# A nanobody against a RelE/ParE family toxin

The nanobody covered a largely basic surface of its target, a RelE/ParE family toxin from a type II toxin-antitoxin system. Arginines projected from the strands, a loop offered a nonpolar methionine and proline, and a helix presented both charged and aliphatic side chains.

Target sequence: MLSGEVERWYAGLSESELAQADQALDRLTAEGITLGMPHNRYLSEKLWELRFRCGQVNQRITYTADPDRQLVTLTTFRKQRQNERNEITRARKALRRHQTKKG

Starting binder sequence: EVQLLESGGGEVQPGGSLRLSCAASGFTFSDYEMSWYRQAPGKQREWVSTISEGGITLYAESVKGRFTISRDNAKNTLYLQMSSLRAEDTAVYYCAAIHEDEIYGEISYYWGQGTLVTVKP

Structure prediction before any mutation:
């Protein structure tokens, strides 16, 4: 399930970027919560980030799993050392908003 | 040749402390995100803590406030300071390293062989 942010990012990809993104998302869909290192990083309980190359950048998609086993994407960003802390904070806020909506 | 060698495991009483070390060689240590995982008998390997190449630390809720991850890039060594240890912390602890290549996007990753921590009942 793509969030609004991730869906908008996905819609803007070139054909070659789409192929890379689709491969990464297919892996996540196939593995579900058993996807692990090296393809994800734990950020906190119930919060993971997916790692992949997309075009010329190292891309991240953060996600969680709902109690009904549905994977839900939250944020996406281009990985950089200087933005790491801010993007982790933003993903945690997105998770909290998602959890509030679902109870 | 890449090597990750954990040490510092042993037996300890509840409430005690241990410091684990992971000596790394064969790669540029400062470029790697480093993590600790653990595996108790009969259970799946679980994430414990991560320290990024930029020094951001992340902890599983079960260890937050009790464990401290750190790295010394000059010594190519990862540490895990464990305190207030409990019986449920008994496990084999593994060092892990991961790096994403910026040019080609390839992911390099490695696991250590583990060090046993036993917290006596």
């Amino acid at each position: 399930m793509l969030s609004g942010e991730v869906e908008r990012w996905y819609a803007g990809l070139s054909e070659s970027e789409l192929a890379q993104a689709d491969q990464a998302l297919d892996r996540l869909t196939a593995e579900g919560i058993t996807l692990g290192m090296p393809h994800n990083r734990y950020l906190s309980e119930k919060l993971w980030e997916l790692r992949f190359r997309c075009g010329q950048v190292n891309q991240r998609i953060t996600y969680t799993a709902d109690p009904d086993r549905q994977l839900v994407t939250l944020t996406t960003f281009r990985k950089q050392r200087q933005n790491e802390r801010n993007e982790i904070t933003r993903a945690r806020k997105a998770l909290r908003r998602h959890q509030t909506k679902k109870g | 040749e890449v090597q990750l060698l954990e040490s510092g495991g042993g037996e300890v009483q509840p409430g005690g402390s241990l410091r684990l070390s992971c000596a790394a060689s064969g790669f540029t240590f400062s470029d790697y995100e480093m993590s600790w995982y653990r595996q108790a008998p009969g259970k799946q390997r679980e994430w414990v803590s991560t320290i990024s190449e930029g020094g951001i630390t992340l902890y599983a809720e079960s260890v937050k406030g009790r464990f401290t991850i750190s790295r010394d890039n000059a010594k190519n060594t990862l540490y895990l300071q464990m305190s207030s240890l409990r019986a449920e912390d008994t496990a084999v602890y593994y060092c892990a390293a991961i790096h994403e290549d910026e040019i080609y996007g390839e992911i390099s990753y490695y696991w250590g062989q583990g060090t046993l921590v036993t917290v006596k009942p």

All structures and outcomes described here were computed, and none was measured. Residues are numbered sequentially along each chain, without an antibody numbering scheme. Each variant was made by mutating the incumbent, the best binder up to that point, and was compared with it.

## CDR3 and CDR2 at the strands and helix

The first variant combined Glu100Asp and Glu102Leu in CDR3, and computed binding went up. Glu100 had lain against target Arg51 and Asn58 and formed a salt bridge with target Arg60. The shorter Asp100 paired with both arginines and hydrogen-bonded to the asparagine. Leu102 kept a backbone hydrogen bond to target Arg53 and added contact with target Asn58. Either the charge pairing or the added packing could have helped, and both mutations were carried forward.

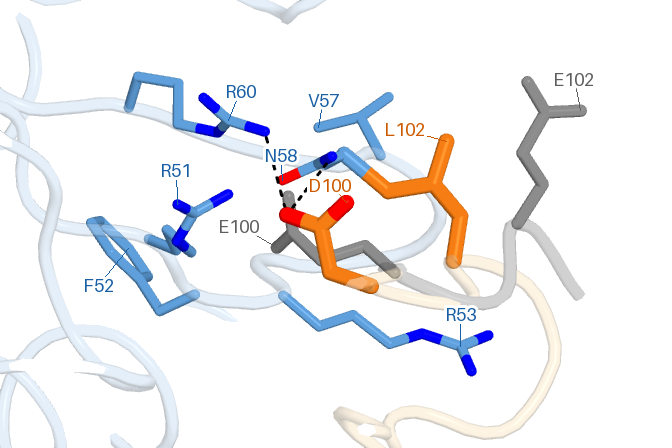
Glu100Asp and Glu102Leu near target Arg51, Arg53, Asn58 and Arg60, with old side chains in gray, new ones in orange and target residues in blue. These views use one predicted model apiece and draw its polar contacts as dashes; the discussion ignores those that don't recur across predictions.

Ser52Asn, in CDR2, was strongly disfavored by the calculation. The serine had hydrogen-bonded to Glu84 on the target helix, whereas the variant could not be placed reliably on the target. Asparagine can also donate hydrogen bonds, so its larger size or different geometry may have been the difficulty.

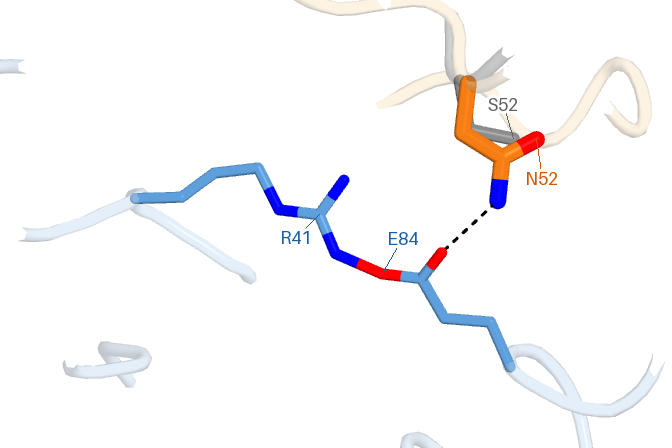
Ser52Asn beside target Arg41 and Glu84.

With Asp100Gly and Tyr109Ile together in CDR3, computed binding fell sharply. Glycine gave up the salt bridges to target Arg51 and Arg60, leaving a backbone hydrogen bond to target Asn58. Ile109 still met target Met37 and Pro38, as the tyrosine had, and contacts shifted in CDR1 and the framework. The missing charge was a plausible cause, but its effect could not be separated from that of the missing ring.

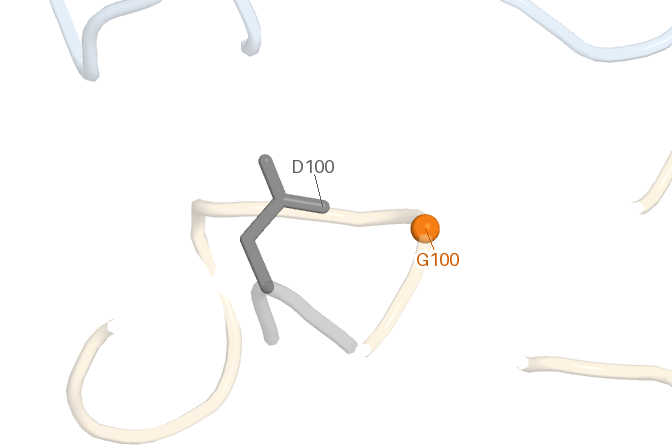
Asp100Gly, with the old binder laid onto the new pose and no target residue near enough to draw.

The pairing of Glu53Gly in CDR2 with Asp100Glu in CDR3 was computed to be favorable. Glu53 had formed a salt bridge with target Lys79 and touched target Arg81, but it also sat near the like charge of target Glu84. Glycine made no lasting contact, so it may have relieved that repulsion. Glu100 kept the aspartate's polar interactions and also rested against target Asn58. Nearby, the backbone of binder Asp101 gained a hydrogen bond to that asparagine, and binder Leu102 reached target Lys79.

This variant became the incumbent, though neither mutation could be credited alone. With position 100 back at glutamate, it differed from the start only by Glu53Gly and Glu102Leu.

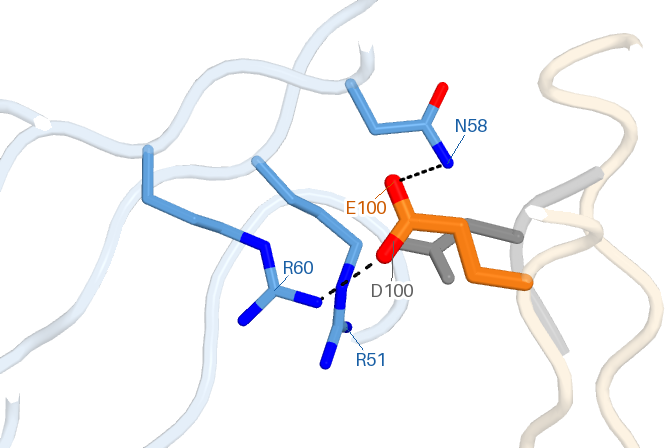
Asp100Glu among target Arg51, Asn58 and Arg60.

## CDR3 at the methionine and proline loop

Ile107Leu, in CDR3, was disfavored by the calculation. The isoleucine had only grazed target Pro38 and Arg51, while leucine settled against the proline. Around target Arg51, binder Ile98 gained contact and binder Glu100 lost its salt bridge. Moving a methyl branch thus appeared to rearrange the neighbors, although these contacts did not clearly explain the decline.

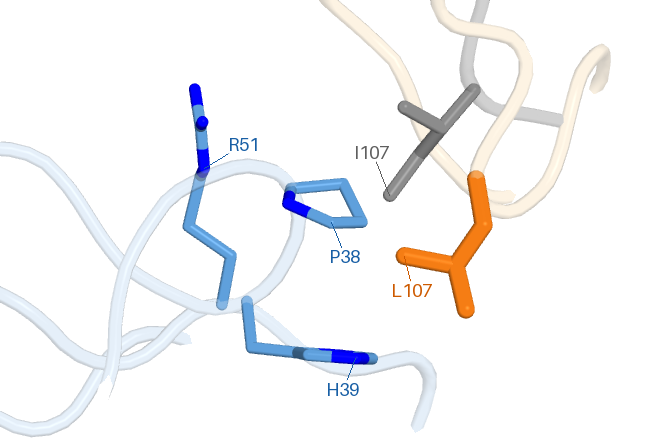
Ile107Leu next to target Pro38, His39 and Arg51.

Computed binding went down with Ile98Gln, also in CDR3. Isoleucine had offered a nonpolar surface to target Met37 and Pro38. Glutamine kept those contacts and added hydrogen bonds to target Arg51 and to the backbone of target Pro38 and Asn40. Meanwhile, binder Glu100 traded its bonds to target Arg51 and Asn58 for new ones to target Arg60 and Lys79. An amide must shed water to enter an interface, and the new bonds may not have repaid that cost.

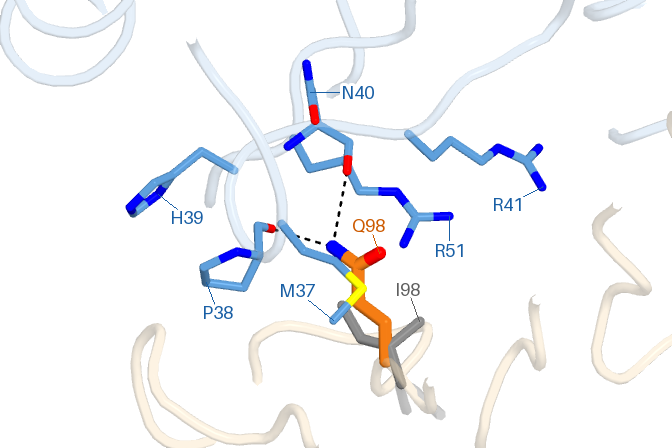
Ile98Gln with target Met37, Pro38, Asn40 and Arg51.

At the same position, Ile98Thr was computed to be highly unfavorable. The smaller, more polar threonine only brushed target Met37, Pro38 and Arg51. Binder Ile107 moved against the proline, and binder Glu100 again lost its salt bridge to the arginine. Threonine probably left this part of the interface underfilled, and the incumbent kept Ile98.

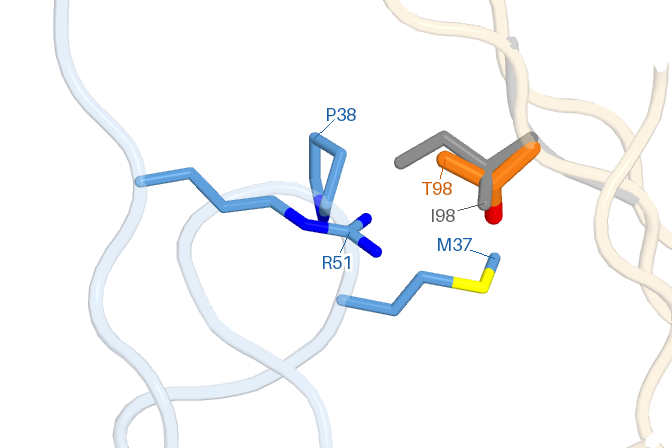
Ile98Thr facing target Met37, Pro38 and Arg51.

## The arginines of the strands

The calculation strongly disfavored Glu100His in CDR3. Glutamate had paired with target Arg51 and Arg60 and hydrogen-bonded to target Asn58, but with histidine no dependable complex emerged. A mostly neutral ring presumably could not replace a carboxylate between positive side chains.

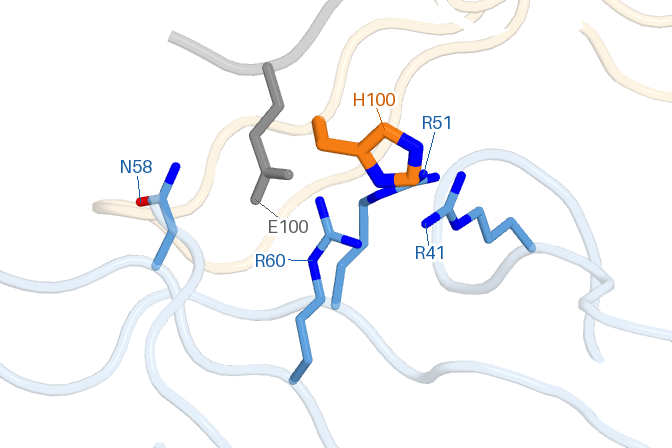
Glu100His laid onto the earlier design's pose, near target Arg41, Arg51, Asn58 and Arg60.

Glu33Trp, in CDR1, sent computed binding steeply down. The glutamate had formed salt bridges with target Arg41 and Arg51, despite lying near target Glu84. The variant's position on the target was uncertain, and lost charge pairing, added bulk or both could have been responsible. Removing an acid from beside a like charge was therefore no guarantee of a gain.

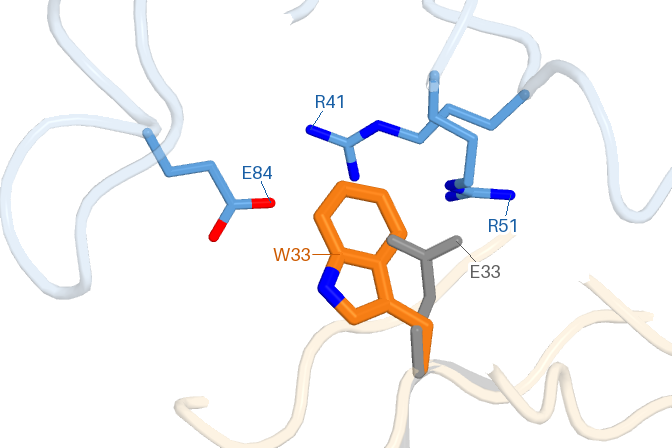
Glu33Trp laid onto the earlier design's pose, near target Arg41, Arg51 and Glu84.

## CDR2 at the helix

Ile56Leu in CDR2 and Tyr109Thr in CDR3 were together computed to be very unfavorable. Ile56 had nestled against Glu84, Arg85 and Ile88 of the target helix, while Tyr109 had covered target Met37 and Pro38. No trustworthy arrangement was obtained for the variant. It may have disturbed packing at both patches, but the share of each mutation was unknown.

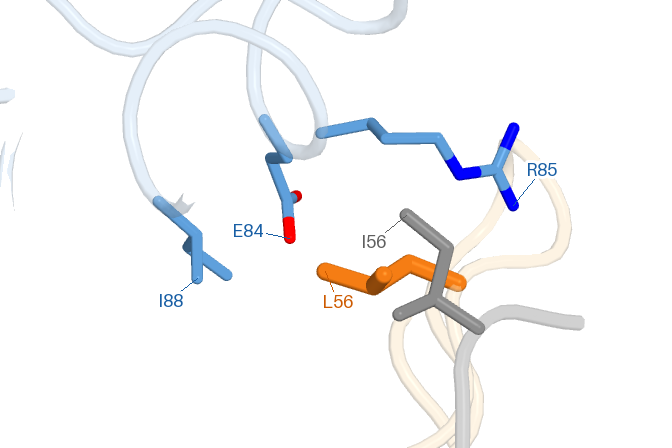
Ile56Leu beside target Glu84, Arg85 and Ile88.

When Ser52Gly and Ile56Val were combined in CDR2, computed binding went down. Glycine lost the hydrogen bond to target Glu84. Valine still touched target Glu84 and Arg85 but no longer reached target Ile88. Both side chains had become smaller, which likely loosened the modelled fit to the helix, and new contacts from binder Ile98 and Glu100 to target Arg51 did not compensate. The incumbent retained Ser52 and Ile56.

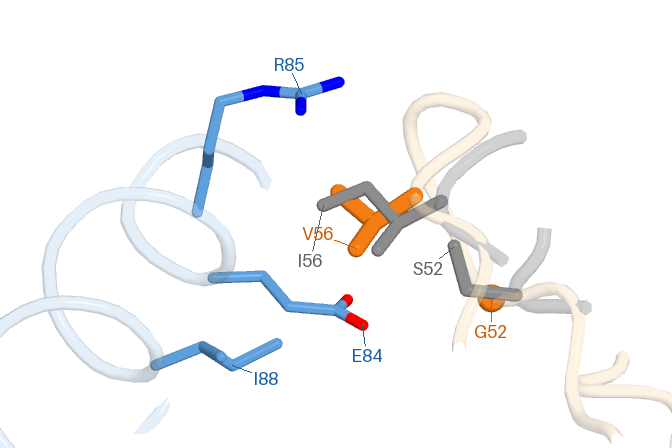
Ser52Gly and Ile56Val opposite target Glu84, Arg85 and Ile88.

## CDR3 across the loops and strands

Ile98Asp was heavily disfavored by the calculation. Where isoleucine had lain against target Met37 and Pro38, aspartate yielded no reliable bound structure. Even with target Arg51 nearby, a short, charged side chain was probably a poor match for this nonpolar spot.

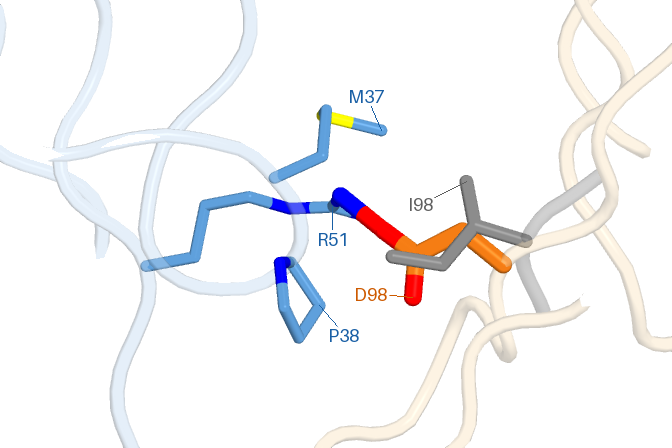
Ile98Asp near target Met37, Pro38 and Arg51.

For Leu102Asp with Gly105Ile, computed binding dropped a long way. Leu102 had contacted target Asn58, Lys79 and Arg81, and Gly105 had only skimmed target Arg53 and Asn58. The variant could not be positioned with any certainty. Aspartate may have sacrificed the leucine's packing, or isoleucine may have crowded or stiffened the loop where glycine had been.

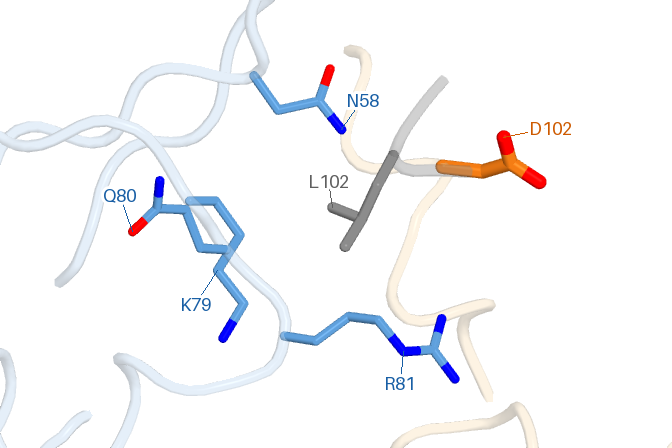
Leu102Asp laid onto the earlier design's pose, with target Asn58, Lys79, Gln80 and Arg81.

Glu100Tyr was computed to be strongly unfavorable. It removed the carboxylate that had engaged target Arg51, Asn58 and Arg60, and no convincing complex resulted. Like histidine, tyrosine can form hydrogen bonds, so these single mutations suggested that the site preferred a negative charge, a slimmer side chain or both.

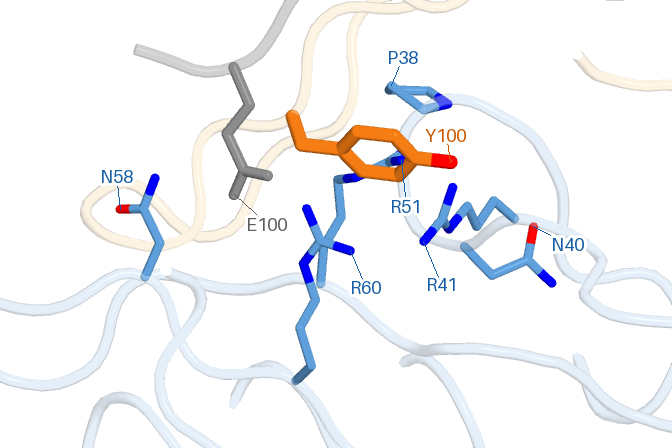
Glu100Tyr laid onto the earlier design's pose, among target Arg41, Arg51, Asn58 and Arg60.

Ile98Tyr was favored by the calculation and became part of the incumbent. Isoleucine had contacted target Met37 and Pro38, whereas tyrosine lay against target Pro38 and Arg51. Binder Ile107 also closed onto the proline. An aromatic face can suit both a proline ring and an arginine's flat cationic group, which may explain why tyrosine outdid isoleucine while glutamine, threonine and aspartate fell short. Binder Glu100 lost its salt bridge to target Arg51 here too, so that loss alone was a poor guide to the outcome.

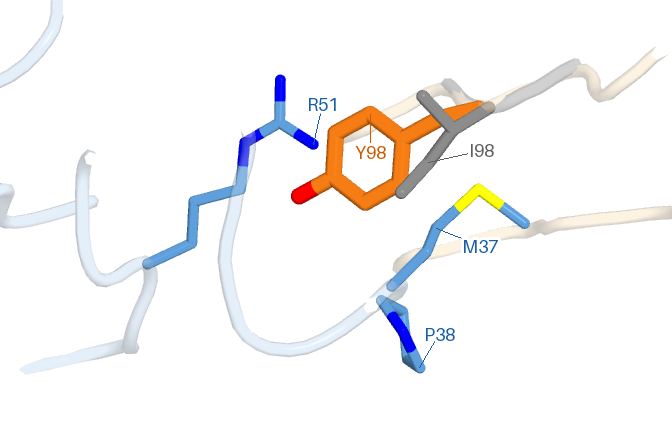
Ile98Tyr with target Met37, Pro38 and Arg51.

Glu100Asp together with Leu102Glu brought computed binding far down. Asp100 kept the salt bridge to target Arg60 but lost its hold on target Asn58. Glu102 made a backbone hydrogen bond to target Arg53, without the leucine's contacts to target Asn58, Lys79 and Gln80. Aspartate at position 100 had appeared in a favorable variant, which pointed toward the loss of leucine, but that was before Tyr98 and neither mutation was tested alone.

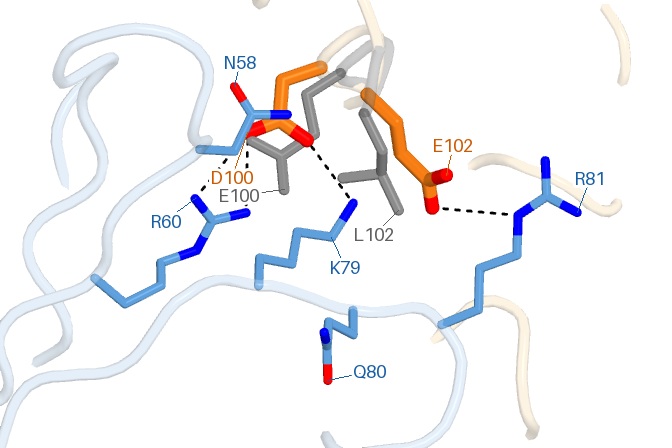
Glu100Asp and Leu102Glu near target Asn58, Arg60, Lys79, Gln80 and Arg81.

## The whole interface

The best design overall carried Glu53Gly, Ile98Tyr and Glu102Leu. The calculation favored it over the start by a large margin, and its interface was predicted with confidence.

Final binder sequence: EVQLLESGGGEVQPGGSLRLSCAASGFTFSDYEMSWYRQAPGKQREWVSTISGGGITLYAESVKGRFTISRDNAKNTLYLQMSSLRAEDTAVYYCAAYHEDLIYGEISYYWGQGTLVTVKP

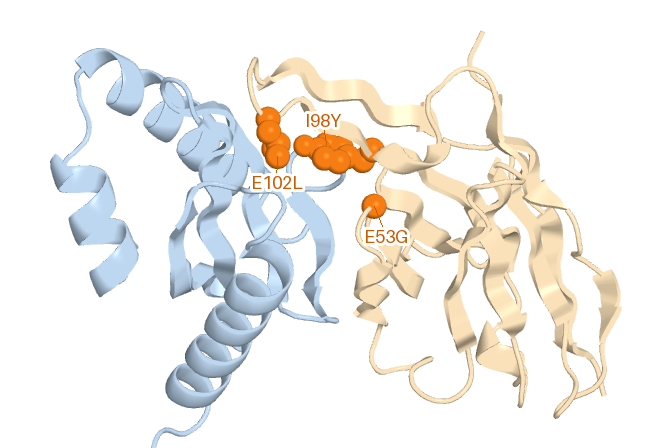
The whole final complex, with the target in pale blue, the binder in pale orange and side chains that differ from the start as orange spheres.

The predictions favored a binder with acids placed directly against the target's strand arginines: Glu33 facing target Arg41 and Arg51, and a carboxylate at position 100 facing target Arg60 and Asn58. They favored an aromatic Tyr98 against target Pro38 and Arg51, with binder Ala96, Ile107, Tyr109 and Trp111 completing the cover of the methionine and proline loop. At the target helix they preferred the small hydroxyl side chain of binder Ser52 and the nonpolar reach of binder Ile56. Leucine at binder position 102 and glycine at 53 also belonged to the favored pattern, although these positions, like 56 and 109, were changed only in pairs.

The predictions argued against bulky rings at binder positions 33 and 100, small or nonaromatic polar residues at 98, asparagine at 52, leucine at 107, and trimming 52 and 56 together. Although the target surface was basic, every variant that introduced an acid at binder position 98 or 102 was strongly disfavored, and those sites appeared better served by large, uncharged side chains.